# A minibinder against a tick SGNH hydrolase-type esterase domain

## The target surface

The binder covers a mixed surface on the SGNH hydrolase-type esterase domain-containing protein of Haemaphysalis longicornis. Strands and a neighbouring helix expose hydrophobic side chains, while the surrounding loops add leucines, charged residues and open backbone groups.

Target sequence: MSAACASSRLIWKFPSQAPTCAIVGYSETKFLNKNFDPSSPHSPVLITLPGAGIRNVVNLLDFVPRGVTKLILHVGKNDVANTKFQDAKERYSNLLQHIAKERPDVQATFVNLLLPRLPNRRRNPYDCPAPARFNREAHAFNCLLV

The starting design, a three-helix minibinder of 64 residues, is: MDNDALDILETIAAALQFSGLFTKEQLEKMKKDIIKEFELDEEEAEEFSKLFDETIEEVKKRIQ

Computed backbone of the complex, before any changes:
Amino acid sequence: MSAACASSRLIWKFPSQAPTCAIVGYSETKFLNKNFDPSSPHSPVLITLPGAGIRNVVNLLDFVPRGVTKLILHVGKNDVANTKFQDAKERYSNLLQHIAKERPDVQATFVNLLLPRLPNRRRNPYDCPAPARFNREAHAFNCLLV
Amino acid sequence: MDNDALDILETIAAALQFSGLFTKEQLEKMKKDIIKEFELDEEEAEEFSKLFDETIEEVKKRIQ
């Protein structure tokens, strides 16, 4: 069973074994729980804050257990949508430097692929009114993070 | 198509970077569950399914 914060802004998943992998960011947990055993050491610990931006990861890093050697940063969508591309790029560079300093035990850090956005026929708080611009910048962001 | 469905797909793609986290059967089940949950019509479901498959394939290339 996952450990969940009472706040709607922070949801935790901690397997009962010493996890080796973590995903940190705005990840959605729906359907993931149905498809893996969160108590297994092969399952990632998910540390999620809805709406998280790149800079939020600094505060979430304290929750990444020791023993985690692979870290996936699931951020960037909100930064690309809401700030200049150069600012988002700088935030990511600063985050990687921070992780290298504070968690040198993490052997590999990966950044998630940002997916394109389309105008949503239903109202959606994450809807992008100018999807062509978002999609160009998200693509550029993905290319920088290879 | 519903951007919430895309957000879930993005999360699945992130999780796949652990190689072997999800079987082919699990991925197909997730795809169908998302189509049902968000009530995608036939056209939307075909578009989502194509994007789902392309995204999974792209992530596999990226993590080689």

Binder helix 1 runs from the target's Leu115 loop, past Tyr26 and His74, to a hydrophobic patch around Ile23, Pro44 and Ile72. Helix 2 covers target Phe31, and helix 3 meets target Leu115.

All structures and binding outcomes here are computed, not measured. Each design makes replacements in the baseline, the best binder so far, and only an improvement is carried forward.

## Helix 1 and its flanking contacts

F22L+I34V shrinks binder Phe22, which rests on target Leu32 and Phe36, and binder Ile34, which touches target Phe31. Predicted binding is reduced. Val34 keeps its contact, but Leu22 only grazes Phe36, so lost aromatic packing is the likelier cause.

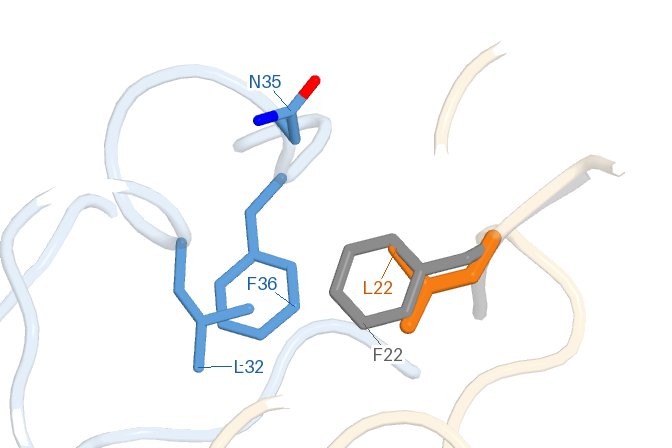
F22L near target Leu32, Asn35 and Phe36, with the old side chain gray, the new one orange and target residues blue. The close-ups each come from a single predicted structure, whose polar contacts are dashed; a bond that most other predictions lack is treated as absent in the text.

E10R+A14I alters the middle of helix 1. Binder Glu10 hydrogen-bonds to target Tyr26, His74 and the Leu115 backbone, and both it and Ala14 bond through their backbones to target Asn112. The predicted loss is large, and the binder cannot be placed reliably. Charge reversal and added bulk may both contribute.

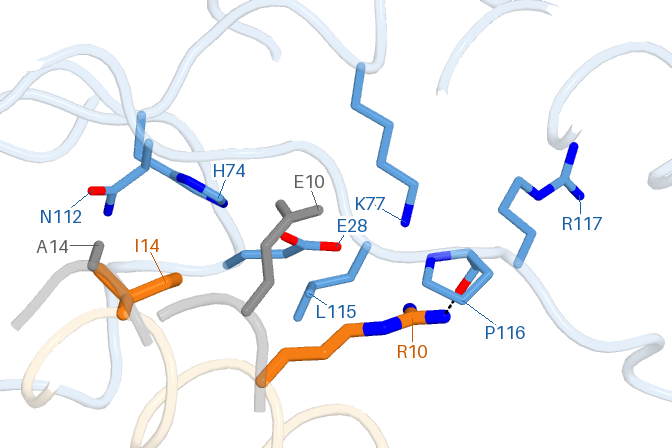
E10R+A14I near target His74, Lys77, Asn112 and Leu115.

E10Q+T55I turns the same glutamate into its amide and replaces binder Thr55, which lies against target Leu115. The modelled interaction gets much weaker, with no dependable pose. Since glutamine preserves the shape of glutamate, the hydrogen bonds may need a carboxylate.

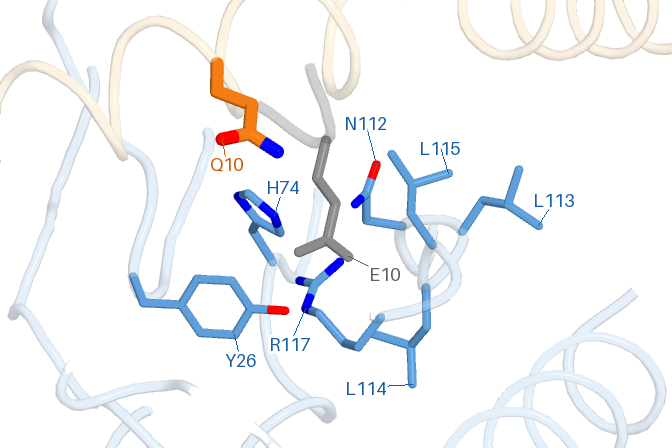
E10Q laid onto the baseline pose, near target Tyr26, His74 and Leu115.

T55I+E58N pairs that threonine replacement with one at binder Glu58, which skims target Leu113. Predicted binding is reduced. Ile55 still meets target Leu115 and Asn58 has no stable partner, while binder Asp41 and Glu44 gain salt bridges to target Arg122. These contacts do not explain the loss, but its smaller size points to E10Q as the main liability in the previous design.

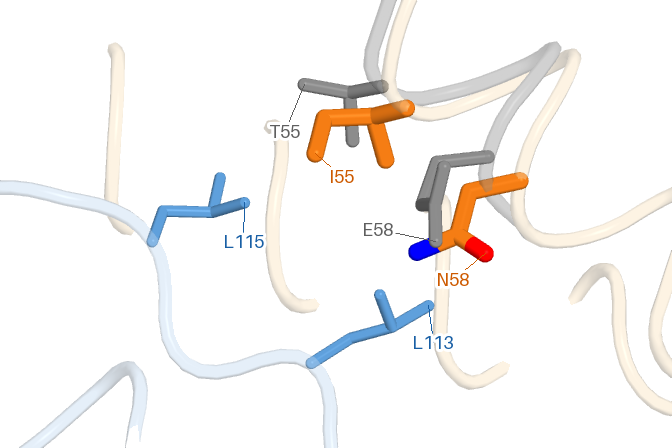
T55I+E58N beside target Leu113 and Leu115.

F18R+F22Y replaces binder Phe18, which covers target Cys21, Ile23, Pro44 and Ile72, and adds a hydroxyl to the ring facing target Leu32 and Phe36. A large predicted loss follows, and the pose is uncertain. Placing a charge on the hydrophobic patch is a plausible cost.

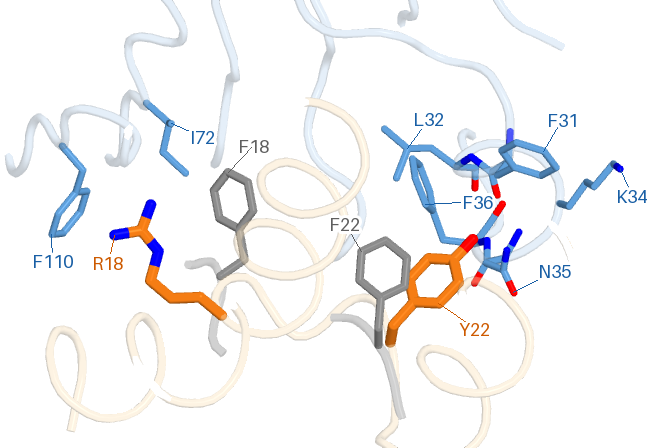
F18R+F22Y laid onto the baseline pose, near target Leu32, Phe36 and Ile72.

L6R+E10K puts positive charges at binder Leu6, which brushes target Leu115, Pro116 and Arg117, and at the hydrogen-bonding Glu10. Predicted binding is greatly reduced, and no reliable complex emerges. Lysine cannot accept glutamate's hydrogen bonds, and target Arg117 may repel both new side chains.

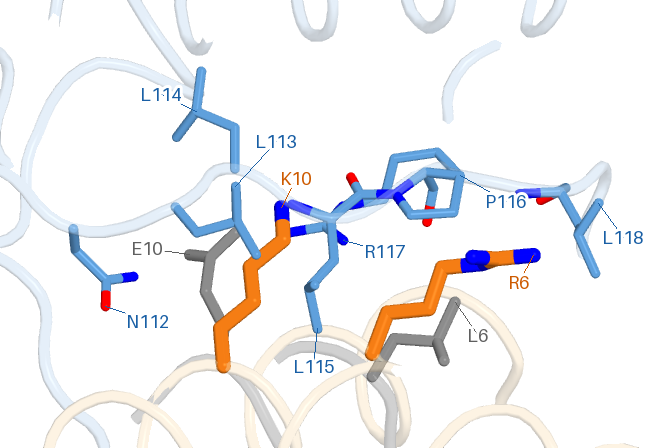
L6R+E10K laid onto the baseline pose, along the target loop from Asn112 to Leu118.

## The hydrophobic patch and the polar centre

Q17M+F18A changes binder Gln17, which touches target Ile72, and removes the Phe18 ring from the hydrophobic patch. Predicted binding is improved, and this design becomes the baseline. Met17 lies against target Ile72 and Asn112, Ala18 still reaches target Ile23 and Pro44, and both backbones now hydrogen-bond to target Lys70. Alanine may let the helix end settle while methionine supplies packing, although their effects are not separated.

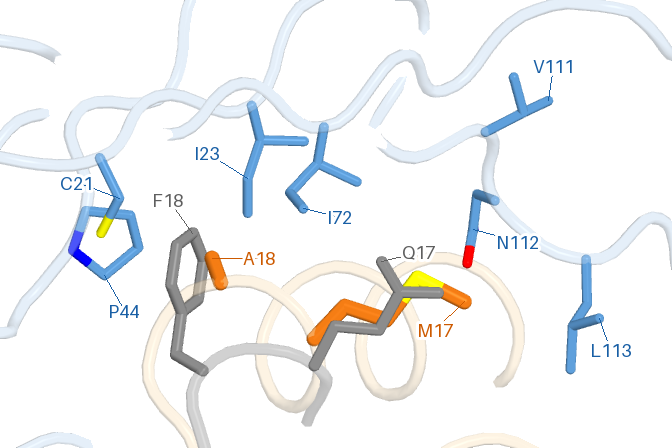
Q17M+F18A among target Ile23, Pro44, Ile72 and Asn112.

A18L+T55V enlarges the new alanine on target Ile23 and Pro44, and removes the binder's Thr55 hydroxyl beside target Leu115. The modelled interaction becomes much weaker. Leu18 touches more of the patch and Val55 keeps its partner, but binder Met17 loses target Lys70 and Asn112. The branched leucine may displace its neighbour.

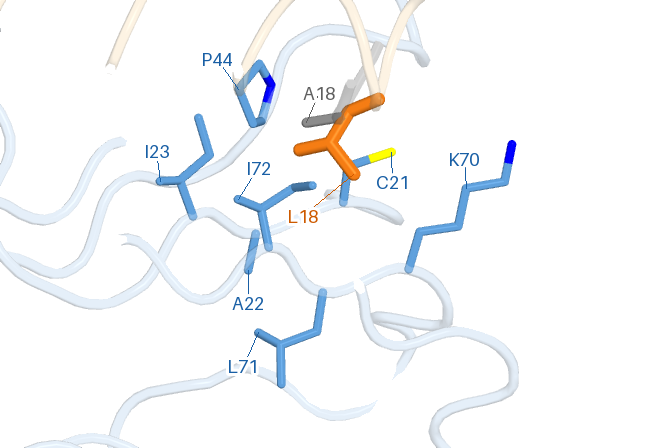
A18L among target Ile23, Pro44, Lys70 and Ile72.

E10Q+A14N neutralises the glutamate bonded to target Tyr26 and His74, and enlarges binder Ala14, which sits on target Ile23 and Asn112. The result is a large predicted loss. Gln10 keeps the hydrogen bond to Tyr26 but loses those to His74 and the target's Leu115 backbone, and Asn14 bonds to His74 instead. The rearranged network appears to be a poor substitute.

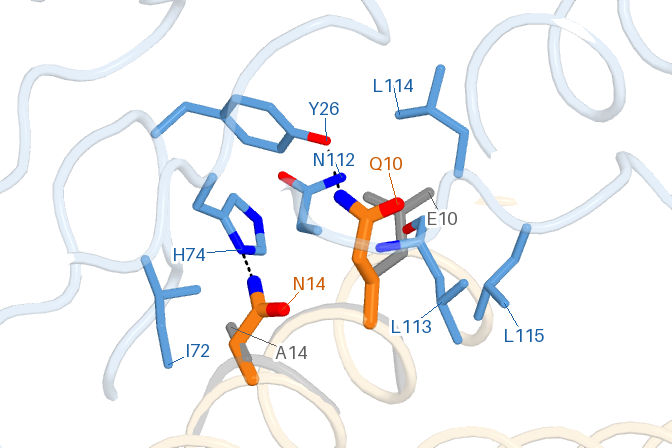
E10Q+A14N near target Tyr26, His74, Asn112 and Leu115.

E10Q+T11K combines the same amide with a replacement of binder Thr11, which contacts target Ser27, Glu28 and Leu32 and bonds to the Glu28 backbone. Predicted binding falls sharply, leaving the pose unresolved. A long lysine may crowd this site, compounding the missing carboxylate.

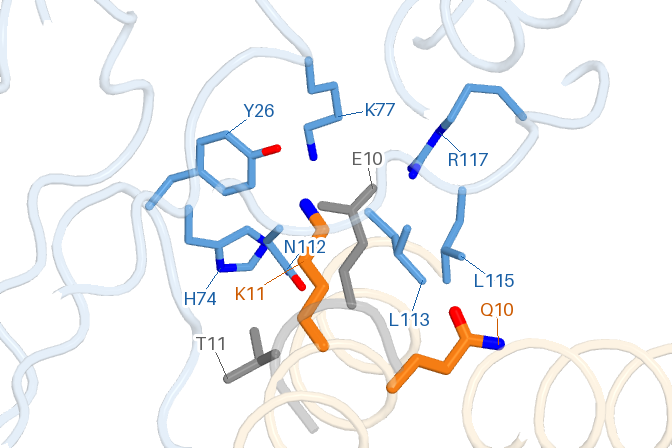
E10Q+T11K laid onto the baseline pose, near target Tyr26, His74 and Lys77.

M17S+A18F shortens the methionine on target Ile72 and Asn112, and restores phenylalanine where alanine meets target Ile23 and Pro44. The modelled interaction gets weaker. Phe18 regains its broad contacts and Ser17 keeps the backbone bond to target Lys70, but binder positions 10, 14 and 17 lose interactions with Asn112. The ring seems unable to make up for the methionine's packing.

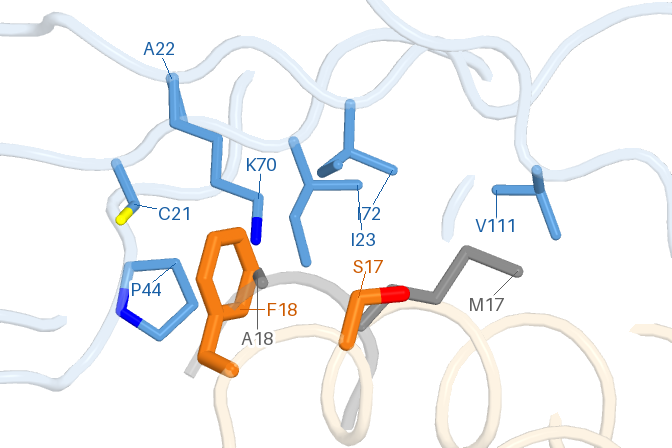
M17S+A18F among target Ile23, Pro44, Lys70 and Ile72.

A14L+Q26F adds bulk at binder Ala14, against target Ile23 and Asn112, and at binder Gln26, which scarcely reaches target Asn35. The predicted loss is large. Phe26 stays marginal, whereas Leu14 meets target Ile72 and Phe110. Binder Glu10 loses its bond to target Tyr26, and Thr11 its packing on target Ser27 and Leu32, suggesting that leucine pushes helix 1 out of position.

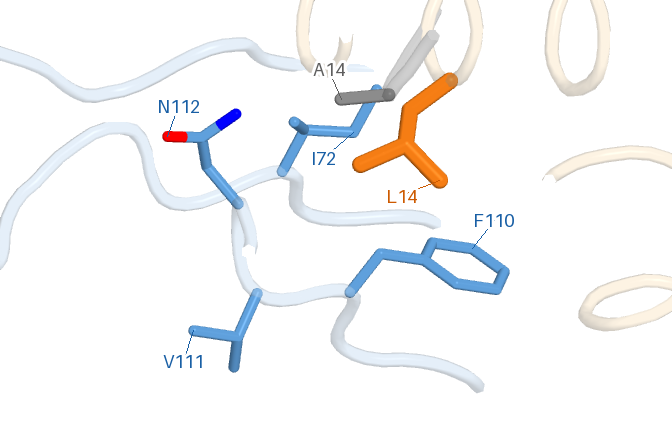
A14L near target Ile72, Phe110 and Asn112, with the baseline binder laid onto the new pose.

F22P+R62D replaces binder Phe22, on target Phe36, and binder Arg62, which touches target Leu113 and bonds to the Asn142 backbone. Predicted binding is greatly reduced, with no trustworthy placement. Proline restricts the loop and aspartate cannot donate arginine's hydrogen bond, so either could be responsible.

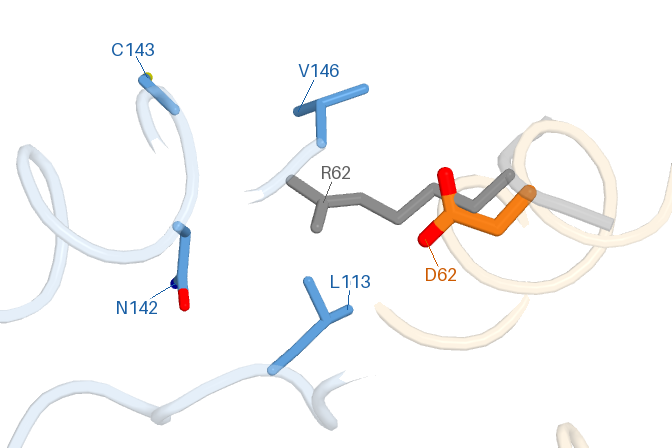
R62D laid onto the baseline pose, near target Leu113, Asn142 and Val146.

## The Ser27 loop and the rim

N3D+T11S alters binder Asn3, which touches target Arg117 and bonds to Asp127 and the Leu118 backbone, and trims a methyl from binder Thr11 beside target Ser27, Glu28 and Leu32. The modelled interaction gets stronger, and both replacements enter the baseline. Asp3 bonds through its backbone to Arg117, Ser11 keeps the Glu28 backbone bond, and binder Ala14 now touches target His74. A closer fit and a negative charge near Arg117 are both plausible reasons.

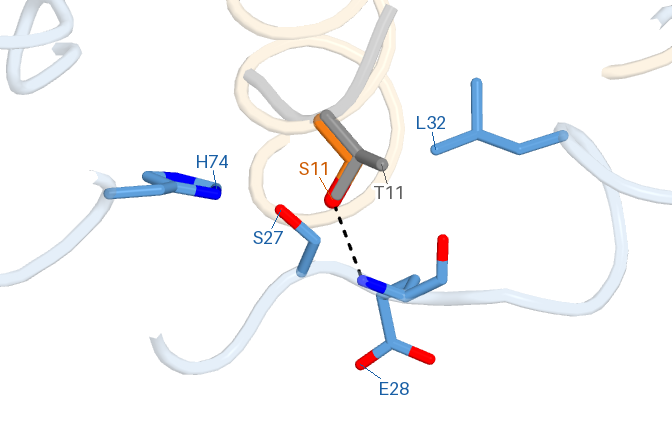
T11S beside target Ser27, Glu28, Leu32 and His74.

S19Y+E58F introduces rings at binder Ser19, in faint contact with target His42, and binder Glu58, now resting on target Leu113. Predicted binding is reduced. Tyr19 spreads over target Phe36, Ser40, His42, Ser43 and Pro44, and Phe58 retains Leu113, but binder Ala14 loses target Asn112. Packing at the rim may come at the centre's expense.

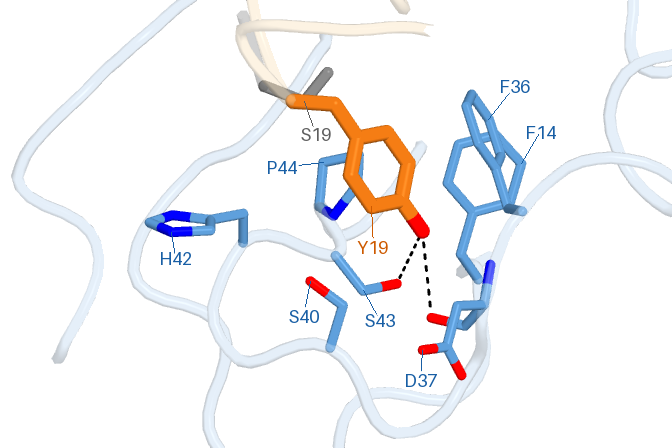
S19Y near target Phe36, Ser40, His42 and Pro44.

A15L+L40W enlarges binder Ala15, which faces target Leu32 and Phe36, and binder Leu40, which hardly meets target Arg122. This gives a predicted loss. Trp40 remains peripheral and Leu15 adds target Ile23 and Pro44, while binder Ala14 parts from target His74. The leucine may prop the helix away from the surface.

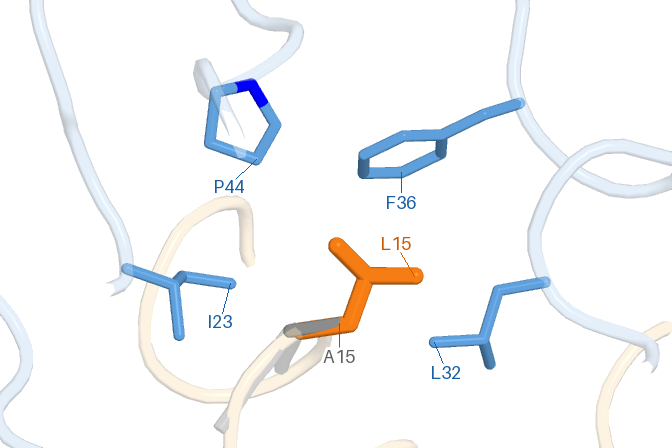
A15L among target Ile23, Leu32, Phe36 and Pro44.

D2N+L16V changes binder Asp2, which grazes target Asn120, and binder Leu16, which has no consistent target contact. There is a predicted gain, making this design the baseline. Neither new residue engages the target more, although binder Ile12 and Met30 gain target Phe31, and binder Val59 gains target Leu113. Some interactions with target Arg117 disappear. The helices may shift subtly, but the contacts offer no clear explanation.

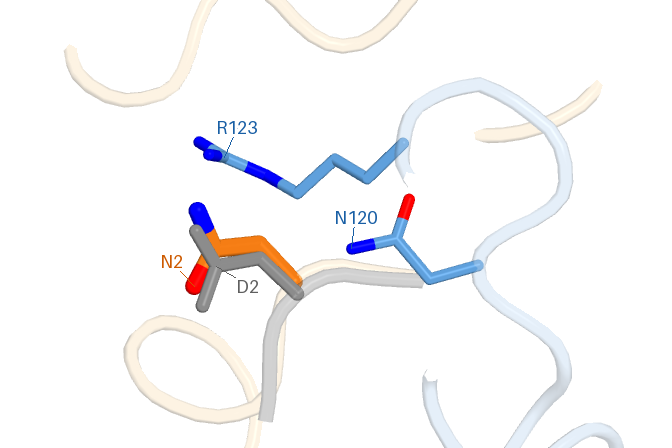
D2N near target Asn120 and Arg123.

S11D+L21H replaces the serine bonded to the target's Glu28 backbone, along with binder Leu21, which lies on target His42. The modelled interaction weakens. His21 has no lasting contact, and Asp11 bonds to target Ser27 and His74, while binder Glu10 exchanges its His74 bond for a salt bridge to target Lys77. Competition between adjacent carboxylates and lost leucine packing could each matter.

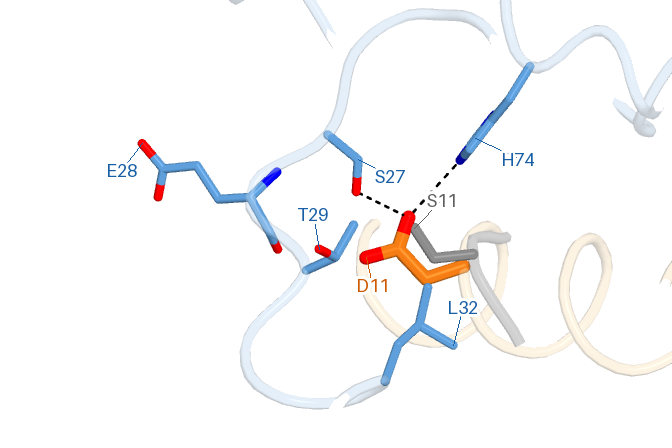
S11D beside target Ser27, Glu28 and His74.

E10W+S11M substitutes large hydrophobic side chains for the binder residues bonded to target Tyr26, His74 and the Leu115 and Glu28 backbones. Predicted binding drops steeply. Trp10 lies along target Asn112, Leu113 and Leu115 and bonds to the Leu113 backbone, while Met11 touches target Ile23, Leu32 and His74. This packing apparently cannot replace the original hydrogen bonds.

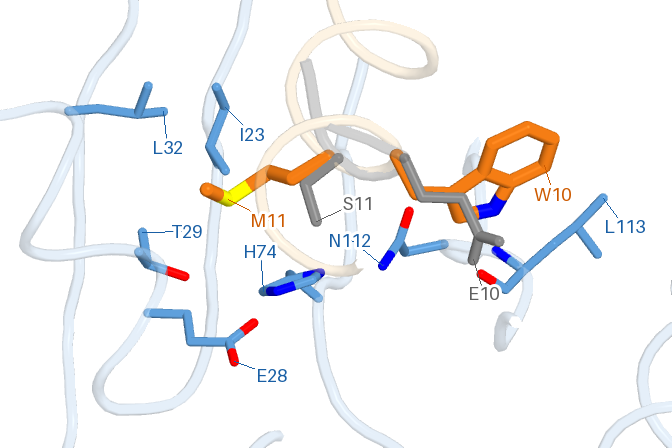
E10W+S11M near target Leu32, His74 and Leu113, with the baseline binder laid onto the new pose.

## The interface as a whole

The best design carries D2N+N3D+T11S+L16V+Q17M+F18A and shows a large predicted gain over the start.

Its sequence is: MNDDALDILESIAAAVMASGLFTKEQLEKMKKDIIKEFELDEEEAEEFSKLFDETIEEVKKRIQ

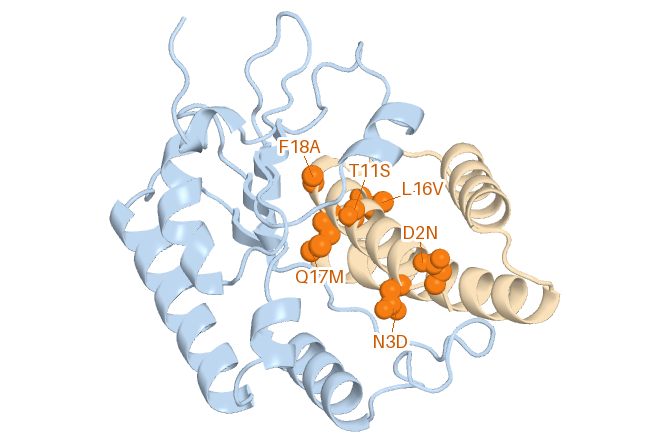
The final complex, with the target pale blue, the binder pale orange and side chains that differ from the start as orange spheres.

The predictions favor glutamate at binder position 10, bonded to target Tyr26, His74 and the Leu115 backbone. Every design that replaces it suffers a large predicted loss, although none replaces it alone. The rest of this helix face fares best with small side chains: serine at 11 against the target's Ser27 loop, and alanine at 14, 15 and 18. Beside them, a flexible hydrophobic methionine at 17 reaches target Ile72 and Phe110.

Around this centre, the predictions favor keeping binder Phe22 on target Phe36, hydrophobic cover over target Phe31, binder Thr55 on target Leu115, and binder Arg62 bonded to the target backbone at Asn142. They argue against positive charge at binder positions 10, 11 and 18, a second carboxylate at 11, and extra bulk beneath helix 1, where added contacts repeatedly accompany weaker predicted binding.